# Fitting a Helical Minibinder to a Bacterial DUF3847 Protein

A methionine stands out on one helical face of the target, a bacterial DUF3847 domain-containing protein, where both helices of the starting 87-residue minibinder closed around it. Nonpolar and aromatic side chains lie nearby, while another stretch of the site is rich in arginine, lysine and histidine.

Target sequence: MNEKLEKLNRQKTAAEKKLIAAQHREKQLEHELKRLTRSERTHRLCTRAGMLEKFLREPTLLTDDDVMELLTFLFHDEAAQKKLDTLIEERRKTLTTDGSENPLF

Starting binder: PSEKESMLIIAKQFRTGFQATIALLERDIRDVEEEIEDEEEEGGGTEEHEEEKEELQDMKIVFQAMLGSAERLIVKLKAEIAAAAAS

In silico complex, binder last:
């Protein structure tokens, strides 16, 4: 007489186990995404630091304070800032090319 | 503005950017610490996340050094601007 109730309880327990497993999978994926994001940031920083040091003639002689002053001098120039703005705008246009759709009407 | 004054503006922008990156690294470290606690409660090994935490702490030290360099340059530029004004 309570066989149907016991079957429904087993089905509920099975569904709860599936939900818990899915929650664990989601948490694992969130962790992996955070790790990959941090790894990408590190790789980007190293790549760009390598680019900079290629332009420094004496990278082991120069101090961090020397390099900070050099970069500040380079970027105070309006021409450098305009070039940077141009590069940013060109990259934004590339990222939005899929958004180039027909007119609204 | 003079060259030194324009450089001071840029140096302050660098300082702000480094401070923001340090704050993000501190958040990343707290996230990894929470993951370590979760793994300890589940009986999992934590060595991979402990290594990740060390890497984040090392990166934070690097950005703190960059921040120090920007702050020293700001002090230097302010002194040079003041000296030019007095001459």

All structures and outcomes described here were computed, with binding effects inferred from modelled complexes rather than measured.

In the starting model, binder Phe14, Phe18, Ser69, Ala70 and Leu73 surrounded that methionine, target Met68. The beginning of binder helix 1 lay against target Thr72, Phe73 and His76, and acidic binder residues faced the basic stretch. Each mutant was made from the best design so far and compared with it. All mutations were in the binder.

## The basic stretch

The first mutant combined Asp38Glu, His49Leu and Ala70Val, and its predicted effect was neutral. The longer glutamate kept the salt bridge to target Lys27 but no longer packed against it. Leu49 only grazed target His31, and Val70 rested on target Met68 as alanine had. The mutated positions did much the same work as before, and the starting design was retained.

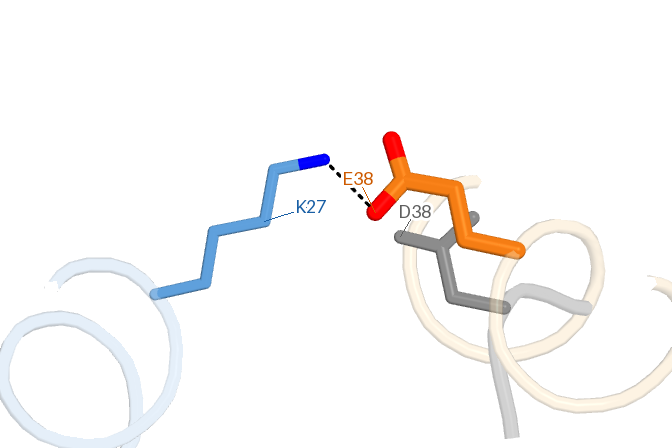
Asp38Glu beside target Lys27, with the old side chain in gray, the new one in orange and target residues in blue. Throughout, dashed lines are the polar contacts of just the one model drawn; the text goes by what most predictions agree on, which may be fewer bonds.

Leu25Tyr, in helix 1, was favored by the calculation. Leucine had scarcely reached target Arg41, whereas tyrosine packed against it and formed a hydrogen bond, and neighboring binder Leu24 now packed there too. Tyrosine probably suited this arginine because it offers both a flat ring to lie against and a hydroxyl for the charged tip. This mutant became the best design so far.

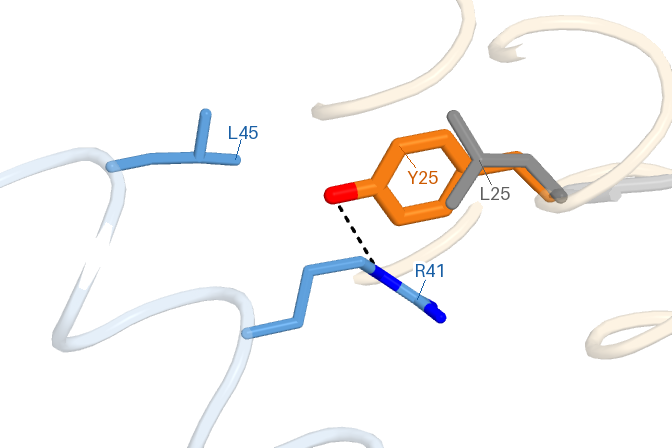
Leu25Tyr with target Arg41 and Leu45.

## The two ends of helix 1

With Glu3Trp, Met7Phe and Glu35Asp, the design ranked lower. Glu3 had lain against target Phe73 and His76, but tryptophan found no stable partner, although Phe7 preserved the contacts of methionine. Asp35 still hydrogen-bonded to target His31, yet lost its packing there and a salt bridge to target Arg38, plausibly because it is shorter. Either position 3 or position 35 could have accounted for the decline.

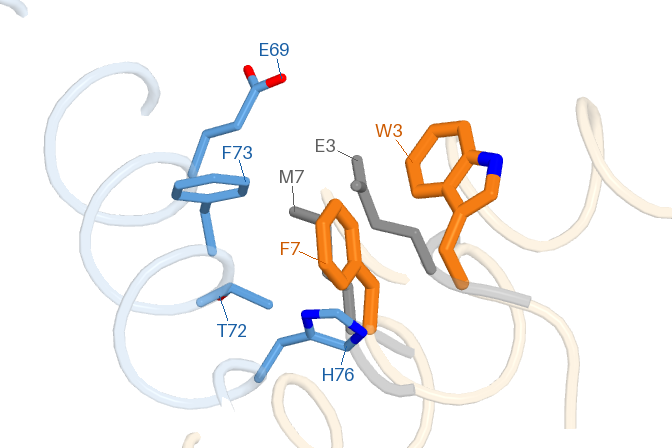
Met7Phe and Glu3Trp with target Glu69, Thr72, Phe73 and His76.

Glu3His, Val32Met and Glu52Leu together had a negative predicted effect. His3 kept the old packing and added a hydrogen bond to target His76, while Met32, like valine, only brushed target Arg38. Leu52 traded a salt bridge with Arg38 for packing on target Arg35. Binder Leu24 and Asp28 also stopped packing on target Arg41 and Arg38, respectively, so the cost may have been spread along the basic stretch.

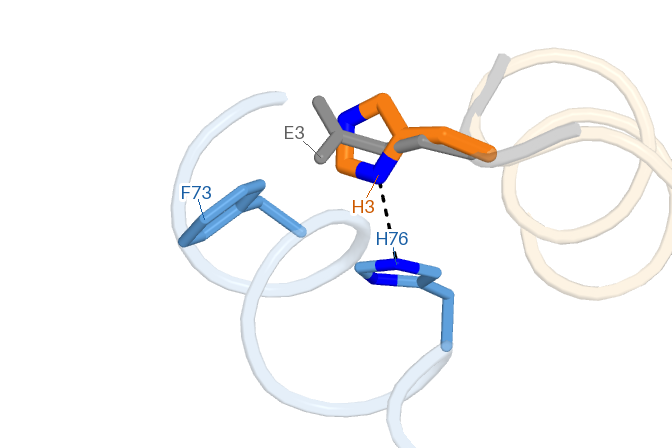
Glu3His with target Phe73 and His76.

The mutant carrying Ile10Ala, Leu24Glu and Ile61Pro ranked level with the best design so far and was not kept. Of the target residues that isoleucine 10 had covered, Thr72, Phe75 and His76, alanine reached only the last. Glu24 retained packing on target Arg41 and added a salt bridge, while position 61 made no lasting contact in either form. A gain at position 24 may have offset a loss at position 10.

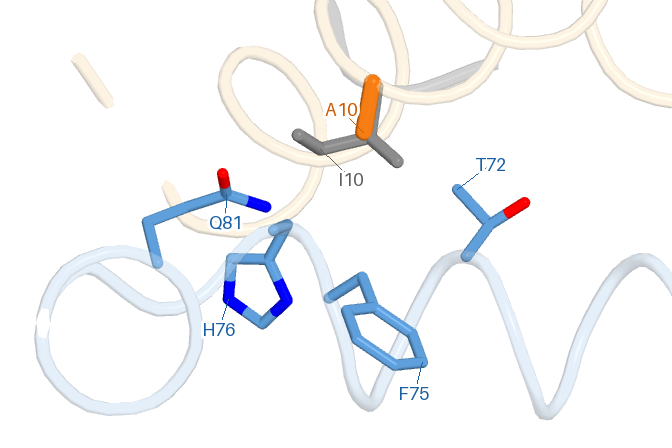
Ile10Ala with target Thr72, Phe75, His76 and Gln81.

## Around the arginines

The calculation disfavored Val32Asn. Valine had made only glancing contact with target Arg38, and asparagine made none that persisted. Binder Leu24 and Asp28 again lost their packing on the target arginines, although binder His49 gained a hydrogen bond to target His31. The same shifts had accompanied Met32, which suggests that valine helped seat this part of helix 1 despite its small direct role.

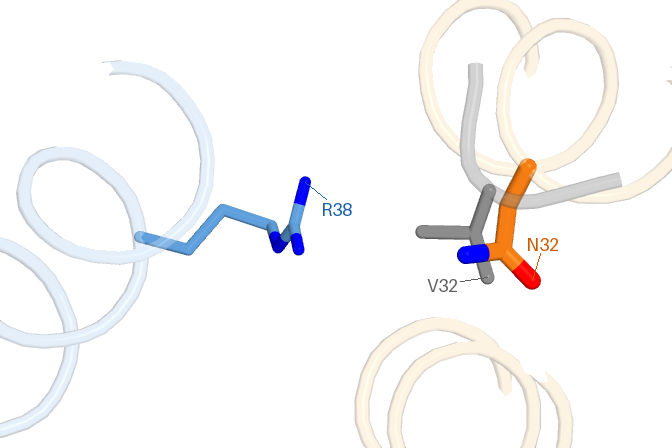
Val32Asn beside target Arg38.

Phe18Leu, Tyr25Leu and Ala70Thr gave a mutant that ranked lower. Restoring leucine at position 25 removed the hydrogen bond and packing on target Arg41, along with the support from binder Leu24. Leu18 lost contact with target Met68, Thr70 hardly reached it, and binder Phe14 withdrew from target Leu71 and Thr72. Since tyrosine had been favored on its own, its removal probably explained at least part of the result.

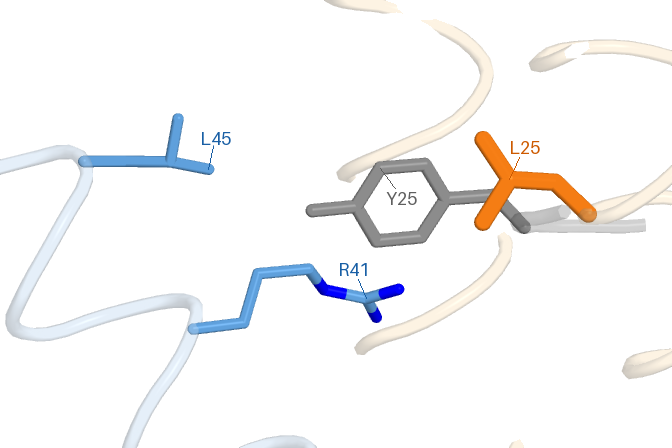
Tyr25Leu with target Arg41 and Leu45.

For Ala11Pro, Asp38Trp and Met59Phe, the predicted effect was negative. Each new side chain found a target surface: Pro11 on Thr72, Trp38 on Ile20 and His24, and Phe59 on Thr42. Tryptophan also hydrogen-bonded to His24, but gave up the salt bridge to target Lys27. Proline lacks the backbone NH needed within a helix, and a distortion might explain why binder Glu3, Ser6 and Phe14 each lost some packing.

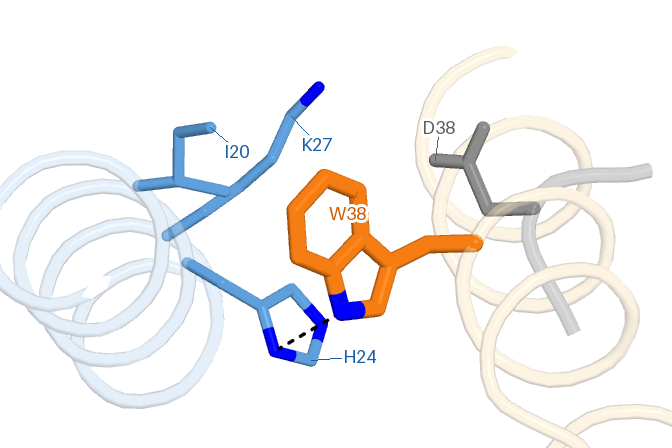
Asp38Trp with target Ile20, His24 and Lys27.

## The aromatic patch and its surroundings

The combination of Glu3Ser, Met7Asn and Glu35His ranked far lower. Met7 had spanned target Thr72, Phe73 and His76, but asparagine reached only Thr72, and Ser3 barely met His76. Neither short polar residue covered Phe73. His35 still packed on target His31 but lost the hydrogen bond to it and the salt bridge to target Arg38. Weakening two distant parts of the interface at once may explain the size of the drop.

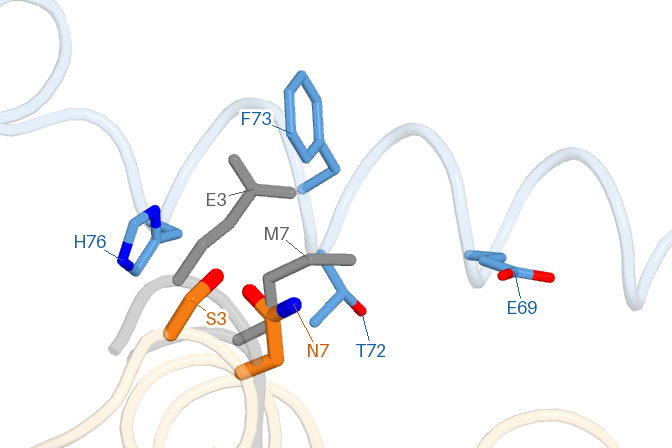
Met7Asn and Glu3Ser with target Glu69, Thr72, Phe73 and His76.

Met7Asp, Phe18Met and Lys76Pro were jointly disfavored by the calculation. Asp7 touched target Thr72 and hydrogen-bonded to target His76, but both it and binder Glu3 left target Phe73 uncovered. Met18 lost contact with target Met68, while Pro76 removed a salt bridge to target Glu69 and may have strained helix 2. No mutation could be singled out, although a carboxylate is a poor substitute for methionine against a phenyl ring.

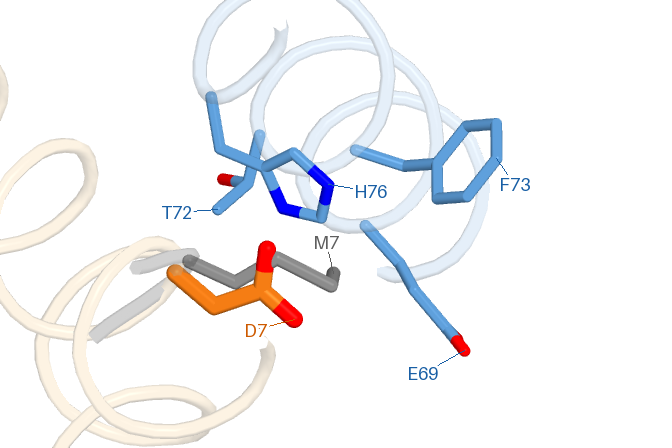
Met7Asp with target Glu69, Thr72, Phe73 and His76.

Val62Ala left the ranking essentially unchanged and was not adopted. Neither side chain at this helix 2 position held any contact with the target, so trimming it removed nothing from the interface.

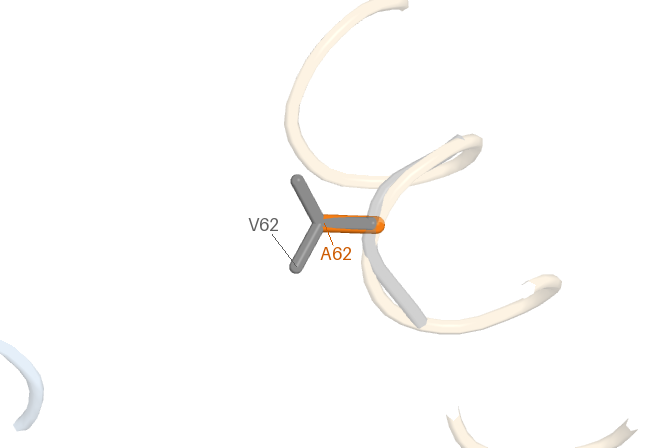
Val62Ala, with no target residue close enough to be drawn.

## The edges of the site

The predicted effect of Glu42Phe, His49Ala and Met59Leu was positive. Glu42 had no stable partner, whereas phenylalanine packed on target Ile20 and His24, extending the interface at the end of helix 1. Ala49, like histidine, stayed out of contact, and Leu59 grazed target Thr42 instead of Leu45. Binder Glu35 gained a salt bridge to target Arg35, and binder Asp38 added packing on target Lys27 and a hydrogen bond to target His31.

Phe42 was the likeliest contributor, though it was never tested alone. It covered the same surface as the earlier Trp38 without sacrificing the aspartate. All three mutations were carried forward in the new best design so far.

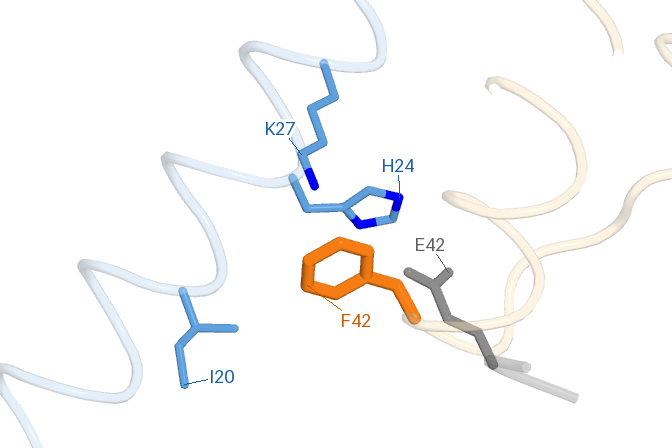
Glu42Phe with target Ile20, His24 and Lys27.

Ala11Leu was neither favored nor disfavored, and alanine stayed. It had only skimmed target Thr72, whereas leucine packed on target Met68. Binder Phe14, however, moved from Met68 to target Phe75, and binder Ile10 and Leu73 lost their packing on Thr72. The added bulk apparently redistributed contacts in an already occupied region.

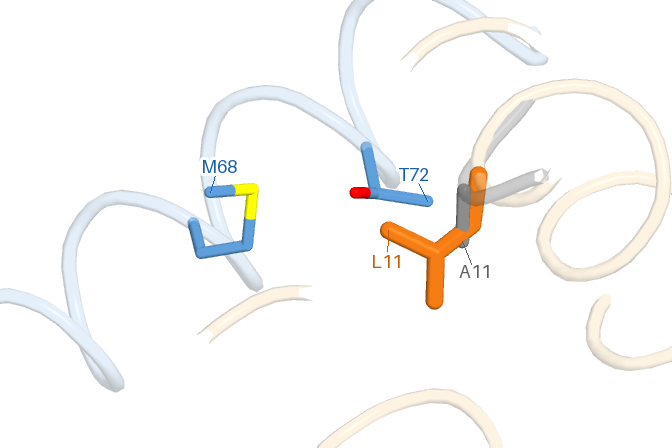
Ala11Leu with target Met68 and Thr72.

A mutant with Ser6Tyr, Glu35Leu and Asp38Gln ranked lower. Tyr6 packed on target His76 as serine had. Leu35 and Gln38 stayed against target His31 and Lys27, respectively, but the salt bridges to target Arg35 and Lys27 disappeared, as did the hydrogen bond from position 38 to His31. Binder Glu34 picked up Lys27, yet removing two negative charges opposite so basic a surface probably cost more than this recovered.

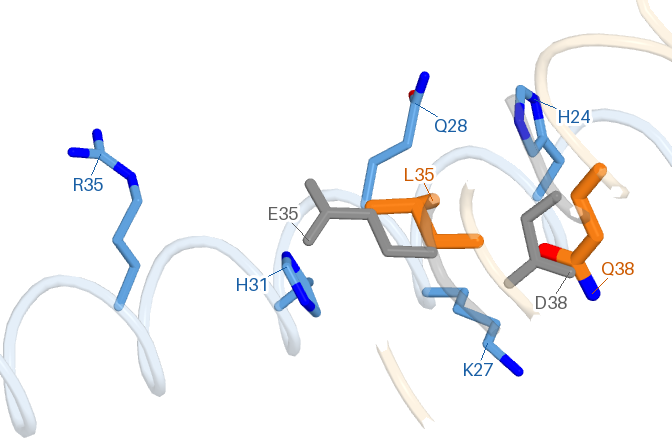
Glu35Leu and Asp38Gln with target His24, Lys27, Gln28, His31 and Arg35.

## The methionine patch and helix 2

Phe18Ile had no clear predicted effect, so phenylalanine remained. The ring had packed on target Met68, which isoleucine only just reached. Close packing from this position therefore seemed dispensable, suggesting that the earlier Leu18 and Met18 mutants may have suffered mainly from their other mutations.

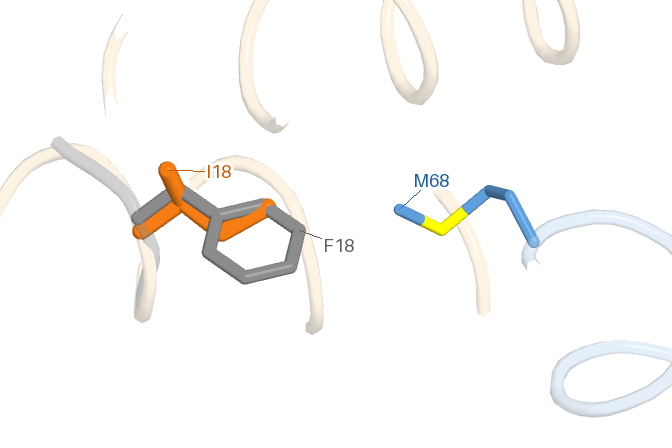
Phe18Ile beside target Met68.

Ala11Leu, this time with Glu55Gly and Lys60Leu, ranked about the same as the best design so far and was set aside. Leu11 again took up target Met68 while binder Phe14 shifted to target Phe75, and binder Ser69 and Leu73 lost some packing. Positions 55 and 60 had no steady partner before or after, so the mutant largely repeated the behavior of Ala11Leu alone.

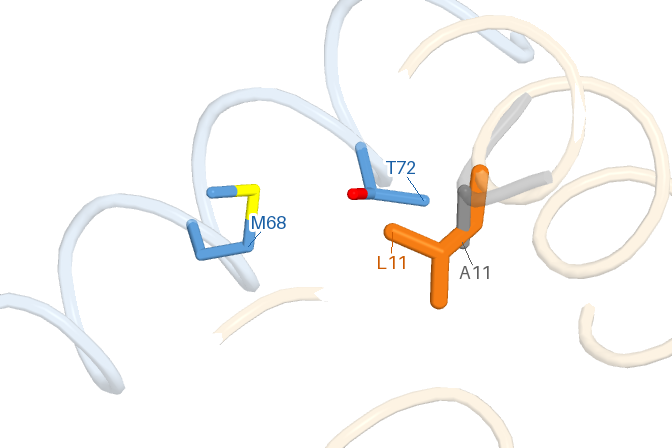
Ala11Leu with target Met68 and Thr72.

The calculation was indifferent to Glu52Ala, and glutamate was retained. It had formed salt bridges with target Arg35 and Arg38, whereas alanine merely brushed Arg38. The contacts did not explain why this loss was tolerated, although exposed ion pairs often contribute little because they compete with water. The result also weakened the case for blaming the lost salt bridge in the Glu52Leu mutant.

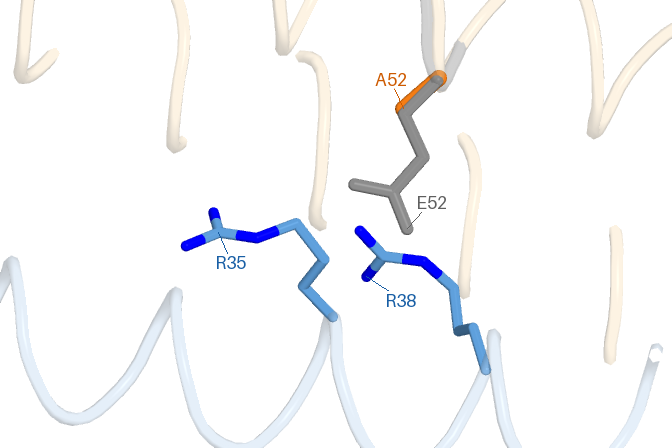
Glu52Ala with target Arg35 and Arg38.

Gln13Arg, Glu55Gly and Ala85Lys together had a neutral predicted effect and were not carried forward. None of the original residues had a stable target contact. Arg13 just reached target Gln81 and the other two stayed clear, leaving the interface much as it had been.

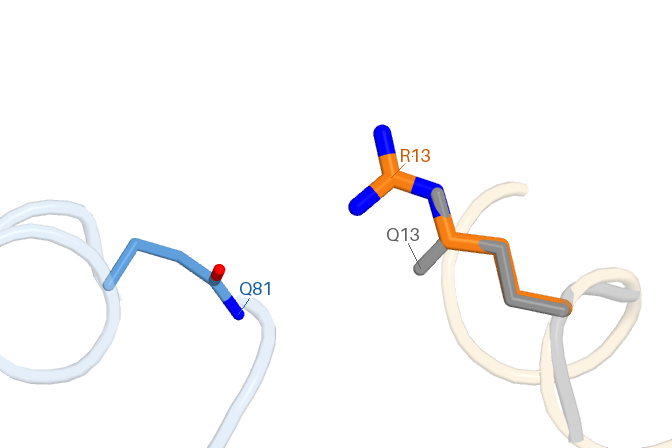
Gln13Arg beside target Gln81.

## What the target wants from a binder

The best design overall carried Leu25Tyr, Glu42Phe, His49Ala and Met59Leu. It ranked far higher than the starting design, and its interface was predicted with confidence.

Final binder: PSEKESMLIIAKQFRTGFQATIALYERDIRDVEEEIEDEEEFGGGTEEAEEEKEELQDLKIVFQAMLGSAERLIVKLKAEIAAAAAS

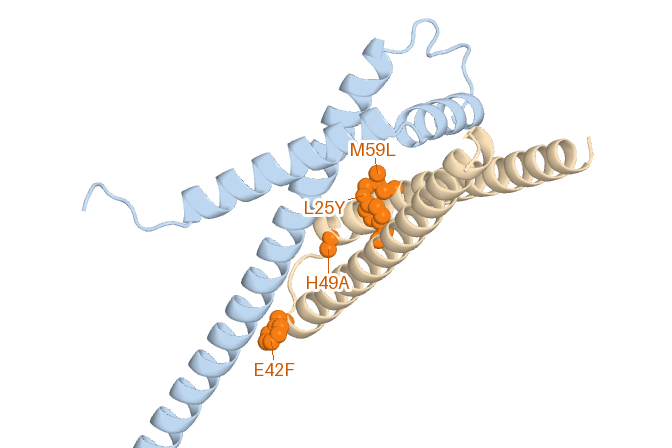
The final complex, with the target in pale blue, the binder in pale orange and side chains that differ from the start as orange spheres.

The predictions favored aromatic side chains at two places on binder helix 1: tyrosine at position 25, packing and hydrogen-bonding with target Arg41, and probably phenylalanine at position 42, over target Ile20 and His24. Between them, the models supported keeping Val32 and the acidic binder residues Asp28, Asp31, Glu35 and Asp38 opposite the basic stretch. Every mutant that replaced Glu35 or removed the charge at position 38 ranked lower, though each carried other mutations.

At the other end, the predictions favored nonpolar cover for target Met68, Thr72 and Phe73, supplied by binder Met7, Phe14 and Leu73 with help from Glu3. Binder Arg72 and Lys76 bordered this patch, pairing with target Asp65 and Glu69. Binder positions 18, 52 and 62 tolerated smaller side chains, and extra bulk at position 11 brought no predicted gain.

The calculations argued most directly against asparagine at binder position 32. With less certainty, they also argued against short polar residues at position 7, proline at positions 11 and 76, and giving up the acidic side chains of helix 1 that face target Lys27, His31 and Arg35.